Side-chain swaps in a minibinder against a plasmid stabilization protein

The target is a plasmid stabilization protein from Sphaerotilaceae.

Target sequence: MQVRLLTEASADLDSIAEYIGQNNPRRARSFIHELRQKIFGLSTMAASFRVVPRYAASELRRRVHDPYQIFYIADVELGVVHVVRVLHSARDTDPLLVRYE

Starting binder sequence: MSDEDYFSFSQNLDELIRIAQKNGLDVIDAADLVQEFESKVYSAFEKLSDEEFDKLYKKEYKEFAKEFKKRFGKDKELMKILKKIEKIL

Every structure and binding outcome here is a computed prediction, not a measurement.

1. Problem: Binder Asp3, in the first helix, rests against target Ser30. What does D3E do? Solution: The swap is predicted to be neutral, so the starting design remains the incumbent, the best so far. Glu3 only grazes target Arg26 and Ser30, suggesting that a longer acid finds little extra to hold.

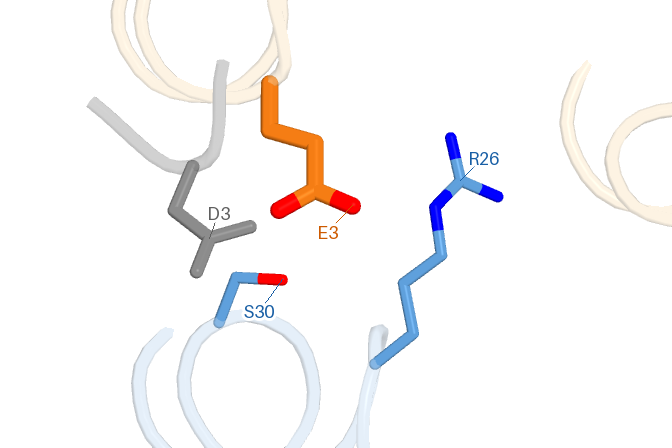
D3E near target Arg26 and Ser30, with the old side chain gray, the new one orange and target residues blue. Dashes in these pictures mark polar contacts in a single prediction; the text follows the consensus of the predictions, so the two can differ.

2. Problem: Binder Val27, in the second helix, touches target Ser48. How does V27I fare? Solution: This mutant underperforms in silico and is dropped. Ile27 reaches target Ala47 as well as Ser48, so lost contacts do not explain the result. The extra bulk may fit awkwardly against this target loop.

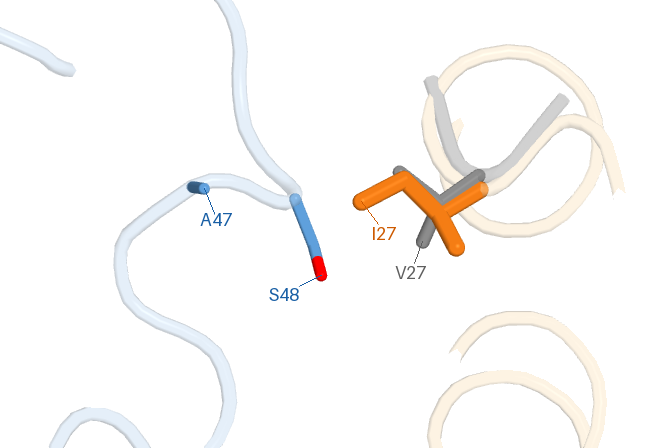
V27I beside target Ala47 and Ser48.

3. Problem: Binder Ser10, in the first helix, lies against target Glu34. What follows from S10D? Solution: The predicted effect is neutral, and the incumbent stays. Asp10 puts a negative charge near that of Glu34, and binder Asp50 loses its salt bridge to target Arg26. Both look unfavorable, yet the model apparently tolerates them.

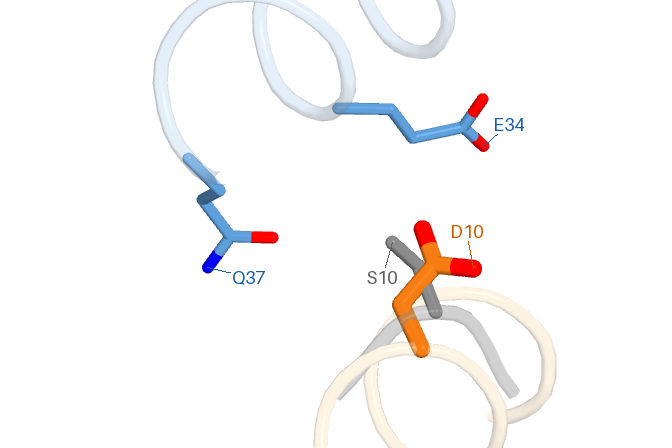
S10D with target Glu34 and Gln37.

4. Problem: Binder Ile17, in the first helix, nestles against target Met45 and Phe49. How does I17F compare? Solution: It is predicted to destabilize the complex severely and is discarded. The mutant has no reliable modelled pose from which to read contacts. A rigid aromatic ring is plausibly too large for this hydrophobic spot.

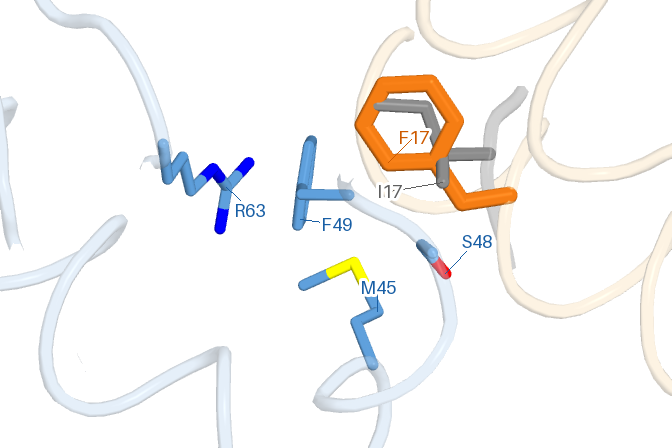
I17F with target Met45, Ser48, Phe49 and Arg63.

5. Problem: Binder Gln21, in the first helix, hydrogen-bonds to target Ser48 and the backbone of target Thr44. What happens with Q21I? Solution: The swap is predicted to be neutral and is not kept. Ile21 gives up those bonds and leans on target Met45, so nonpolar contact may compensate for the polar links.

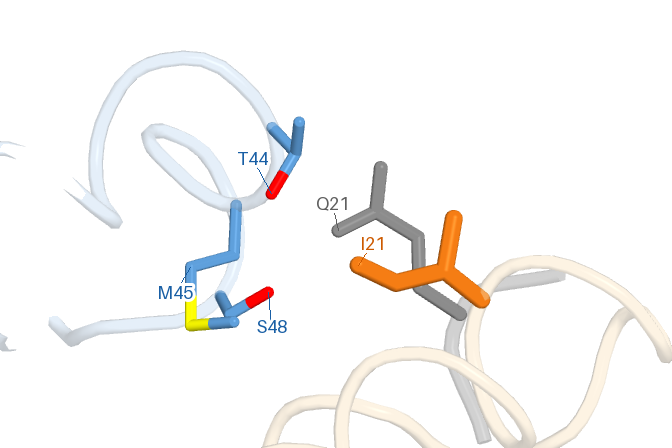
Q21I near target Thr44, Met45 and Ser48.

6. Problem: Binder Asp32, in the second helix, forms a salt bridge with target Arg50. What is the effect of D32Y? Solution: The mutant underperforms in silico, leaving the incumbent in place. Its position on the target is uncertain. Replacing the arginine's charge partner with a bulky, uncharged ring is a likely cause.

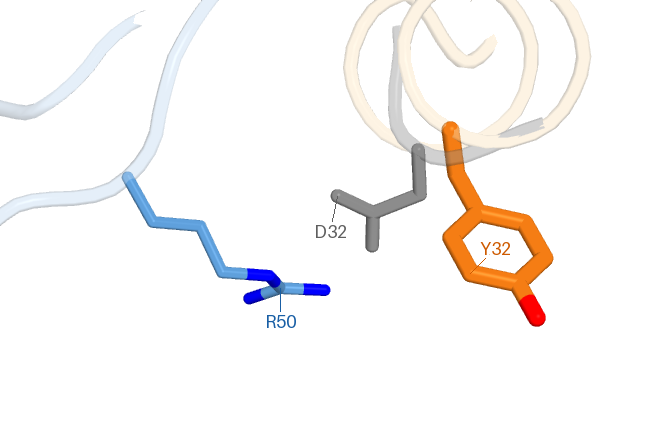
D32Y beside target Arg50.

7. Problem: Binder Ile28, in the second helix, sits against the target loop at Ser48, Phe49 and Arg50. How does I28L fare? Solution: It is predicted to be beneficial, and this mutant becomes the incumbent. Leu28 touches the same residues, while binder Asp32 gains packing against Arg50. The contacts offer no clear explanation, but leucine, unbranched at its beta carbon, may sit more comfortably in the helix.

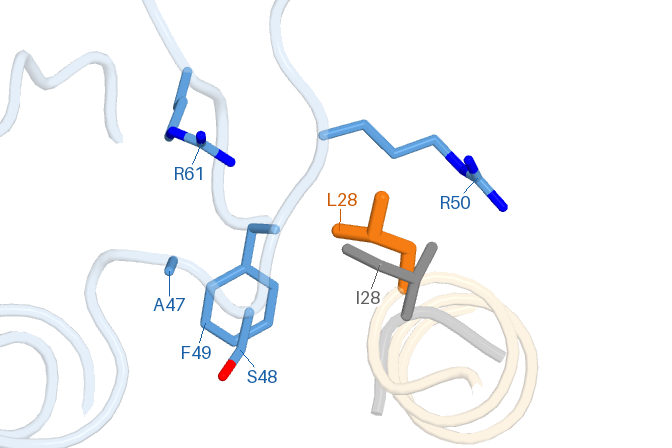
I28L with target Ala47, Ser48, Phe49, Arg50 and Arg61.

8. Problem: Binder Gln35, in the second helix, contacts target Phe49 and Val64 and hydrogen-bonds to the Val64 backbone. What does Q35H do? Solution: The mutant underperforms by a wide margin in silico and is set aside. No trustworthy pose emerges. Histidine, shorter and stiffer, probably cannot reproduce glutamine's bond to the target strand.

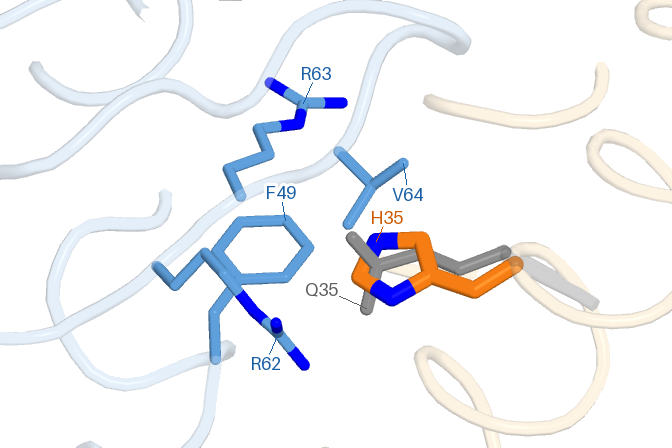
Q35H with target Phe49, Arg62, Arg63 and Val64.

9. Problem: Binder Glu46, late in the second helix, only brushes target Asn24. What comes of E46L? Solution: The swap is predicted to stabilize the complex and joins I28L in the incumbent. Leu46 lies against target Arg27, while binder Tyr42 gains a hydrogen bond to Arg27 and contact with target Phe31. Leucine may suit the nonpolar stem of the arginine, a surface glutamate was not using.

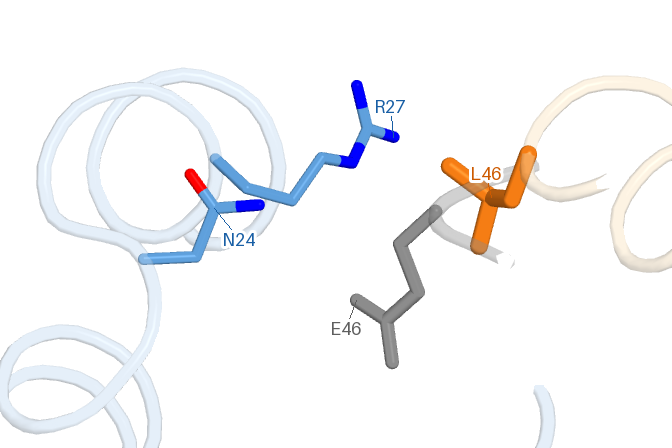
E46L near target Asn24 and Arg27.

10. Problem: Binder Asp14, in the first helix, touches target Met45 and forms a salt bridge with target Arg63. How does D14T compare? Solution: It is predicted to be neutral, so Asp14 stays. Thr14 keeps the Met45 contact and hydrogen-bonds to Arg63, which suggests that a small polar group can serve here without a full charge.

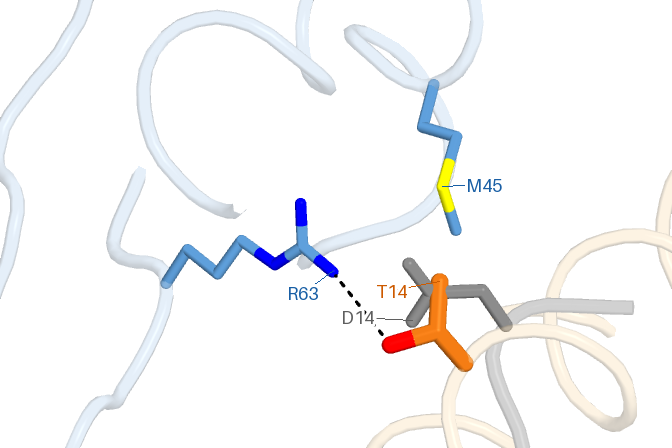
D14T beside target Met45 and Arg63.

11. Problem: Binder Tyr42, in the second helix, hydrogen-bonds to target Arg27 and Glu34 and rests against target Phe31, Glu34 and His65. What happens with Y42W? Solution: The swap is predicted to destabilize the complex and is rejected. Trp42 retains the packing partners but not the hydrogen bonds, so losing the tyrosine hydroxyl is the likely cost.

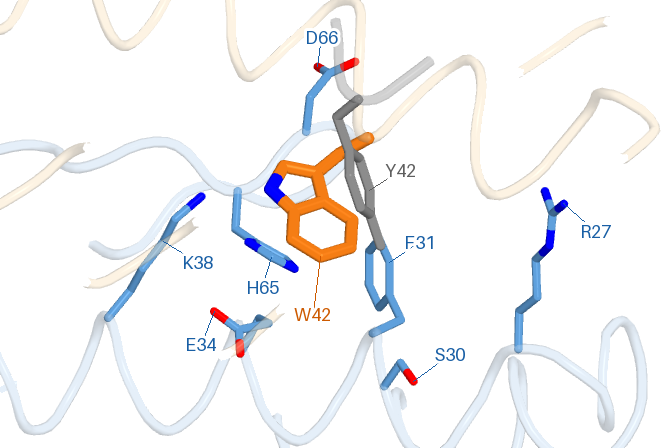
Y42W among target residues including Arg27, Phe31, Glu34 and His65.

12. Problem: Binder Val27 still touches target Ser48. What does V27I do in an incumbent carrying I28L/E46L? Solution: Again it underperforms in silico, and valine stays. Ile27 contacts target Ala47 and Ser48 as before, and binder Asp3 now approaches the like-charged target Glu34. The repeated result suggests that isoleucine fits poorly here in either background.

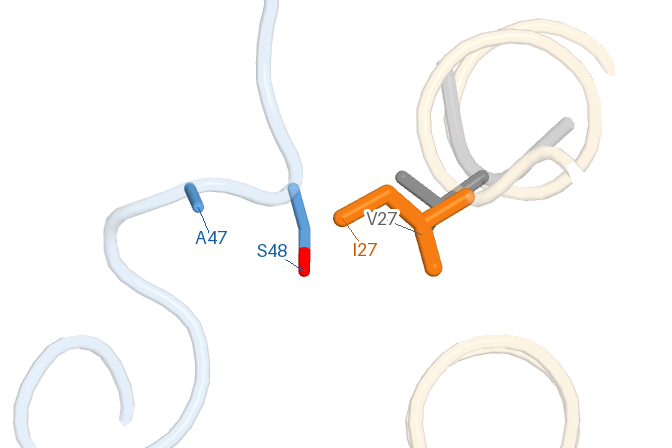
V27I in the I28L/E46L binder, beside target Ala47 and Ser48.

13. Problem: Binder Ala44, in the second helix, makes no consistent contact with the target. How does A44N fare? Solution: This mutant outperforms the incumbent in silico and replaces it. Asn44 has no lasting target contact either. Elsewhere, binder Asp3 gains a hydrogen bond to target Ser30 and binder Phe7 settles against target Ser30 and His33, while binder Asp29 loses a salt bridge to target Arg50. The effect seems indirect, and its cause is unclear.

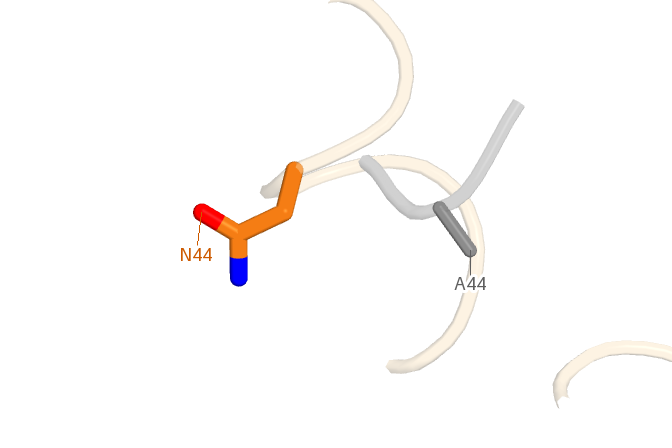
A44N with the old binder overlaid on the new pose and no target residue near enough to draw.

14. Problem: Binder Phe45, in the second helix, lies against target Arg27, Ser30 and Phe31, and its backbone hydrogen-bonds to Arg27. What follows from F45E? Solution: It is predicted to be strongly deleterious, and phenylalanine stays. Glu45 forms a salt bridge with Arg27, but the ring's packing disappears, and binder Asp3 loses its links to target Arg26 and Ser30. A charge pair apparently cannot replace broad aromatic contact.

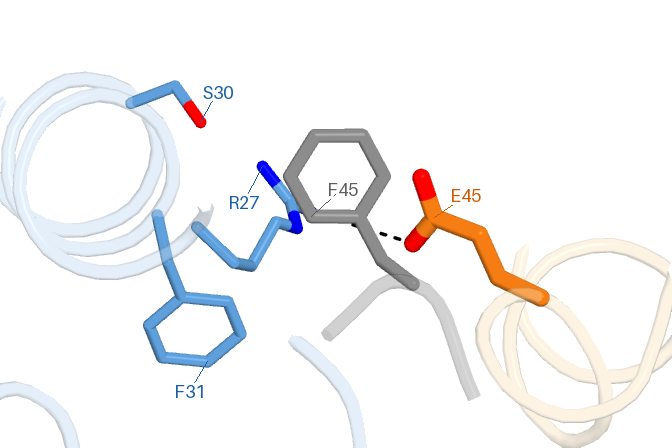
F45E with target Arg27, Ser30 and Phe31.

15. Problem: Binder Leu28 contacts target Ser48, Phe49 and Arg50. What is the effect of L28E? Solution: The prediction is neutral, and the incumbent stands. Glu28 gives up Ser48 and Phe49 but lies along Arg50 and forms a salt bridge with it. Here charge pairing may offset the lost packing.

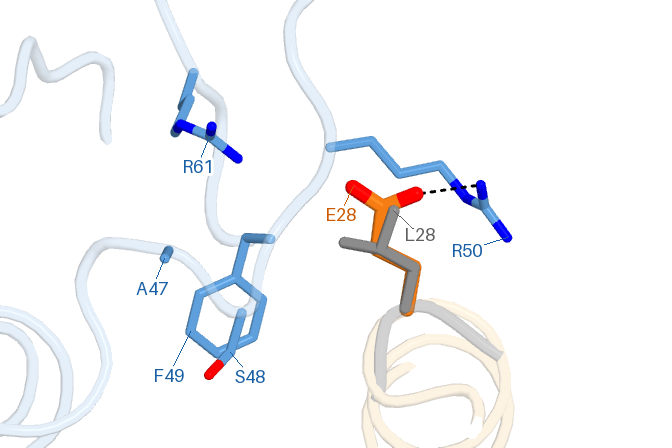
L28E near target Ala47, Ser48, Phe49, Arg50 and Arg61.

16. Problem: With binder Leu28 still against target Ser48, Phe49 and Arg50, what does L28F do? Solution: The swap is predicted to be neutral, so leucine is retained. Phe28 meets the same residues, suggesting room for a ring but no reward for it. Leucine, glutamate and phenylalanine all lack isoleucine's beta branch, which may matter more here than size or charge.

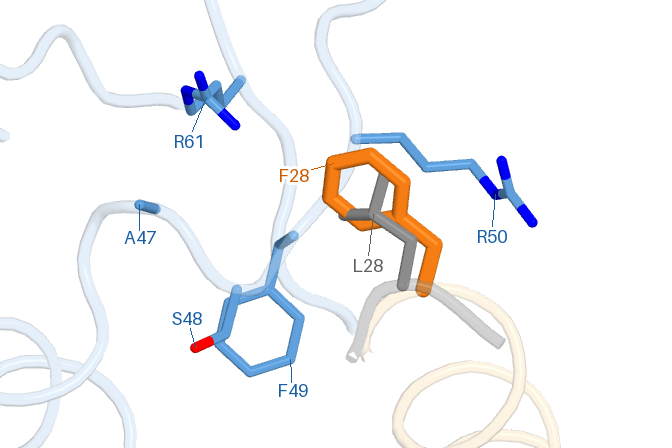
L28F beside target Ala47, Ser48, Phe49, Arg50 and Arg61.

The best design overall is I28L/A44N/E46L, which far outperforms the starting binder in silico.

Final binder sequence: MSDEDYFSFSQNLDELIRIAQKNGLDVLDAADLVQEFESKVYSNFLKLSDEEFDKLYKKEYKEFAKEFKKRFGKDKELMKILKKIEKIL

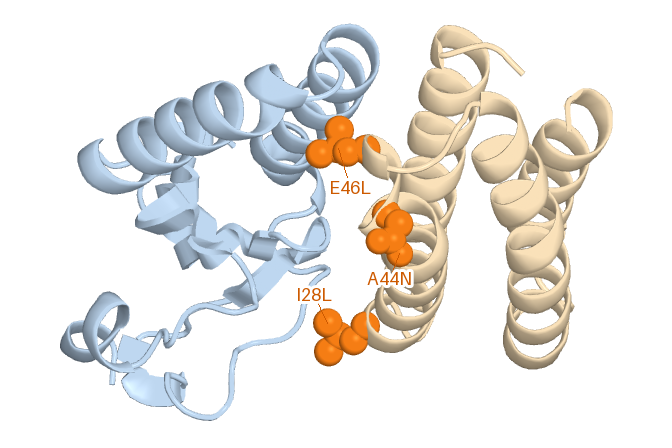
The whole final complex, with the target pale blue, the binder pale orange and the I28L/A44N/E46L side chains as orange spheres.

The predictions favor a binder that covers two nonpolar patches on this target. Around target Met45 and Phe49, they favor aliphatic Ile17 and compact Val27 on the binder, with leucine rather than isoleucine at position 28, where glutamate and phenylalanine do about as well as leucine. Around target Arg27 and Phe31, they favor the binder's aromatic Phe45 and hydrophobic Leu46, which in the final model also reaches target Ile20.

The favored polar groups on the binder are Gln35 for the backbone of target Val64, acidic Asp32 for target Arg50, and tyrosine over tryptophan at position 42. Binder Asn44 is preferred to alanine without a clear structural reason, while positions 3, 10, 14 and 21 each tolerate the one swap tried. The predictions argue against extra bulk at binder positions 17 and 27, tyrosine at 32, histidine at 35, and trading the ring at 45 for an acid.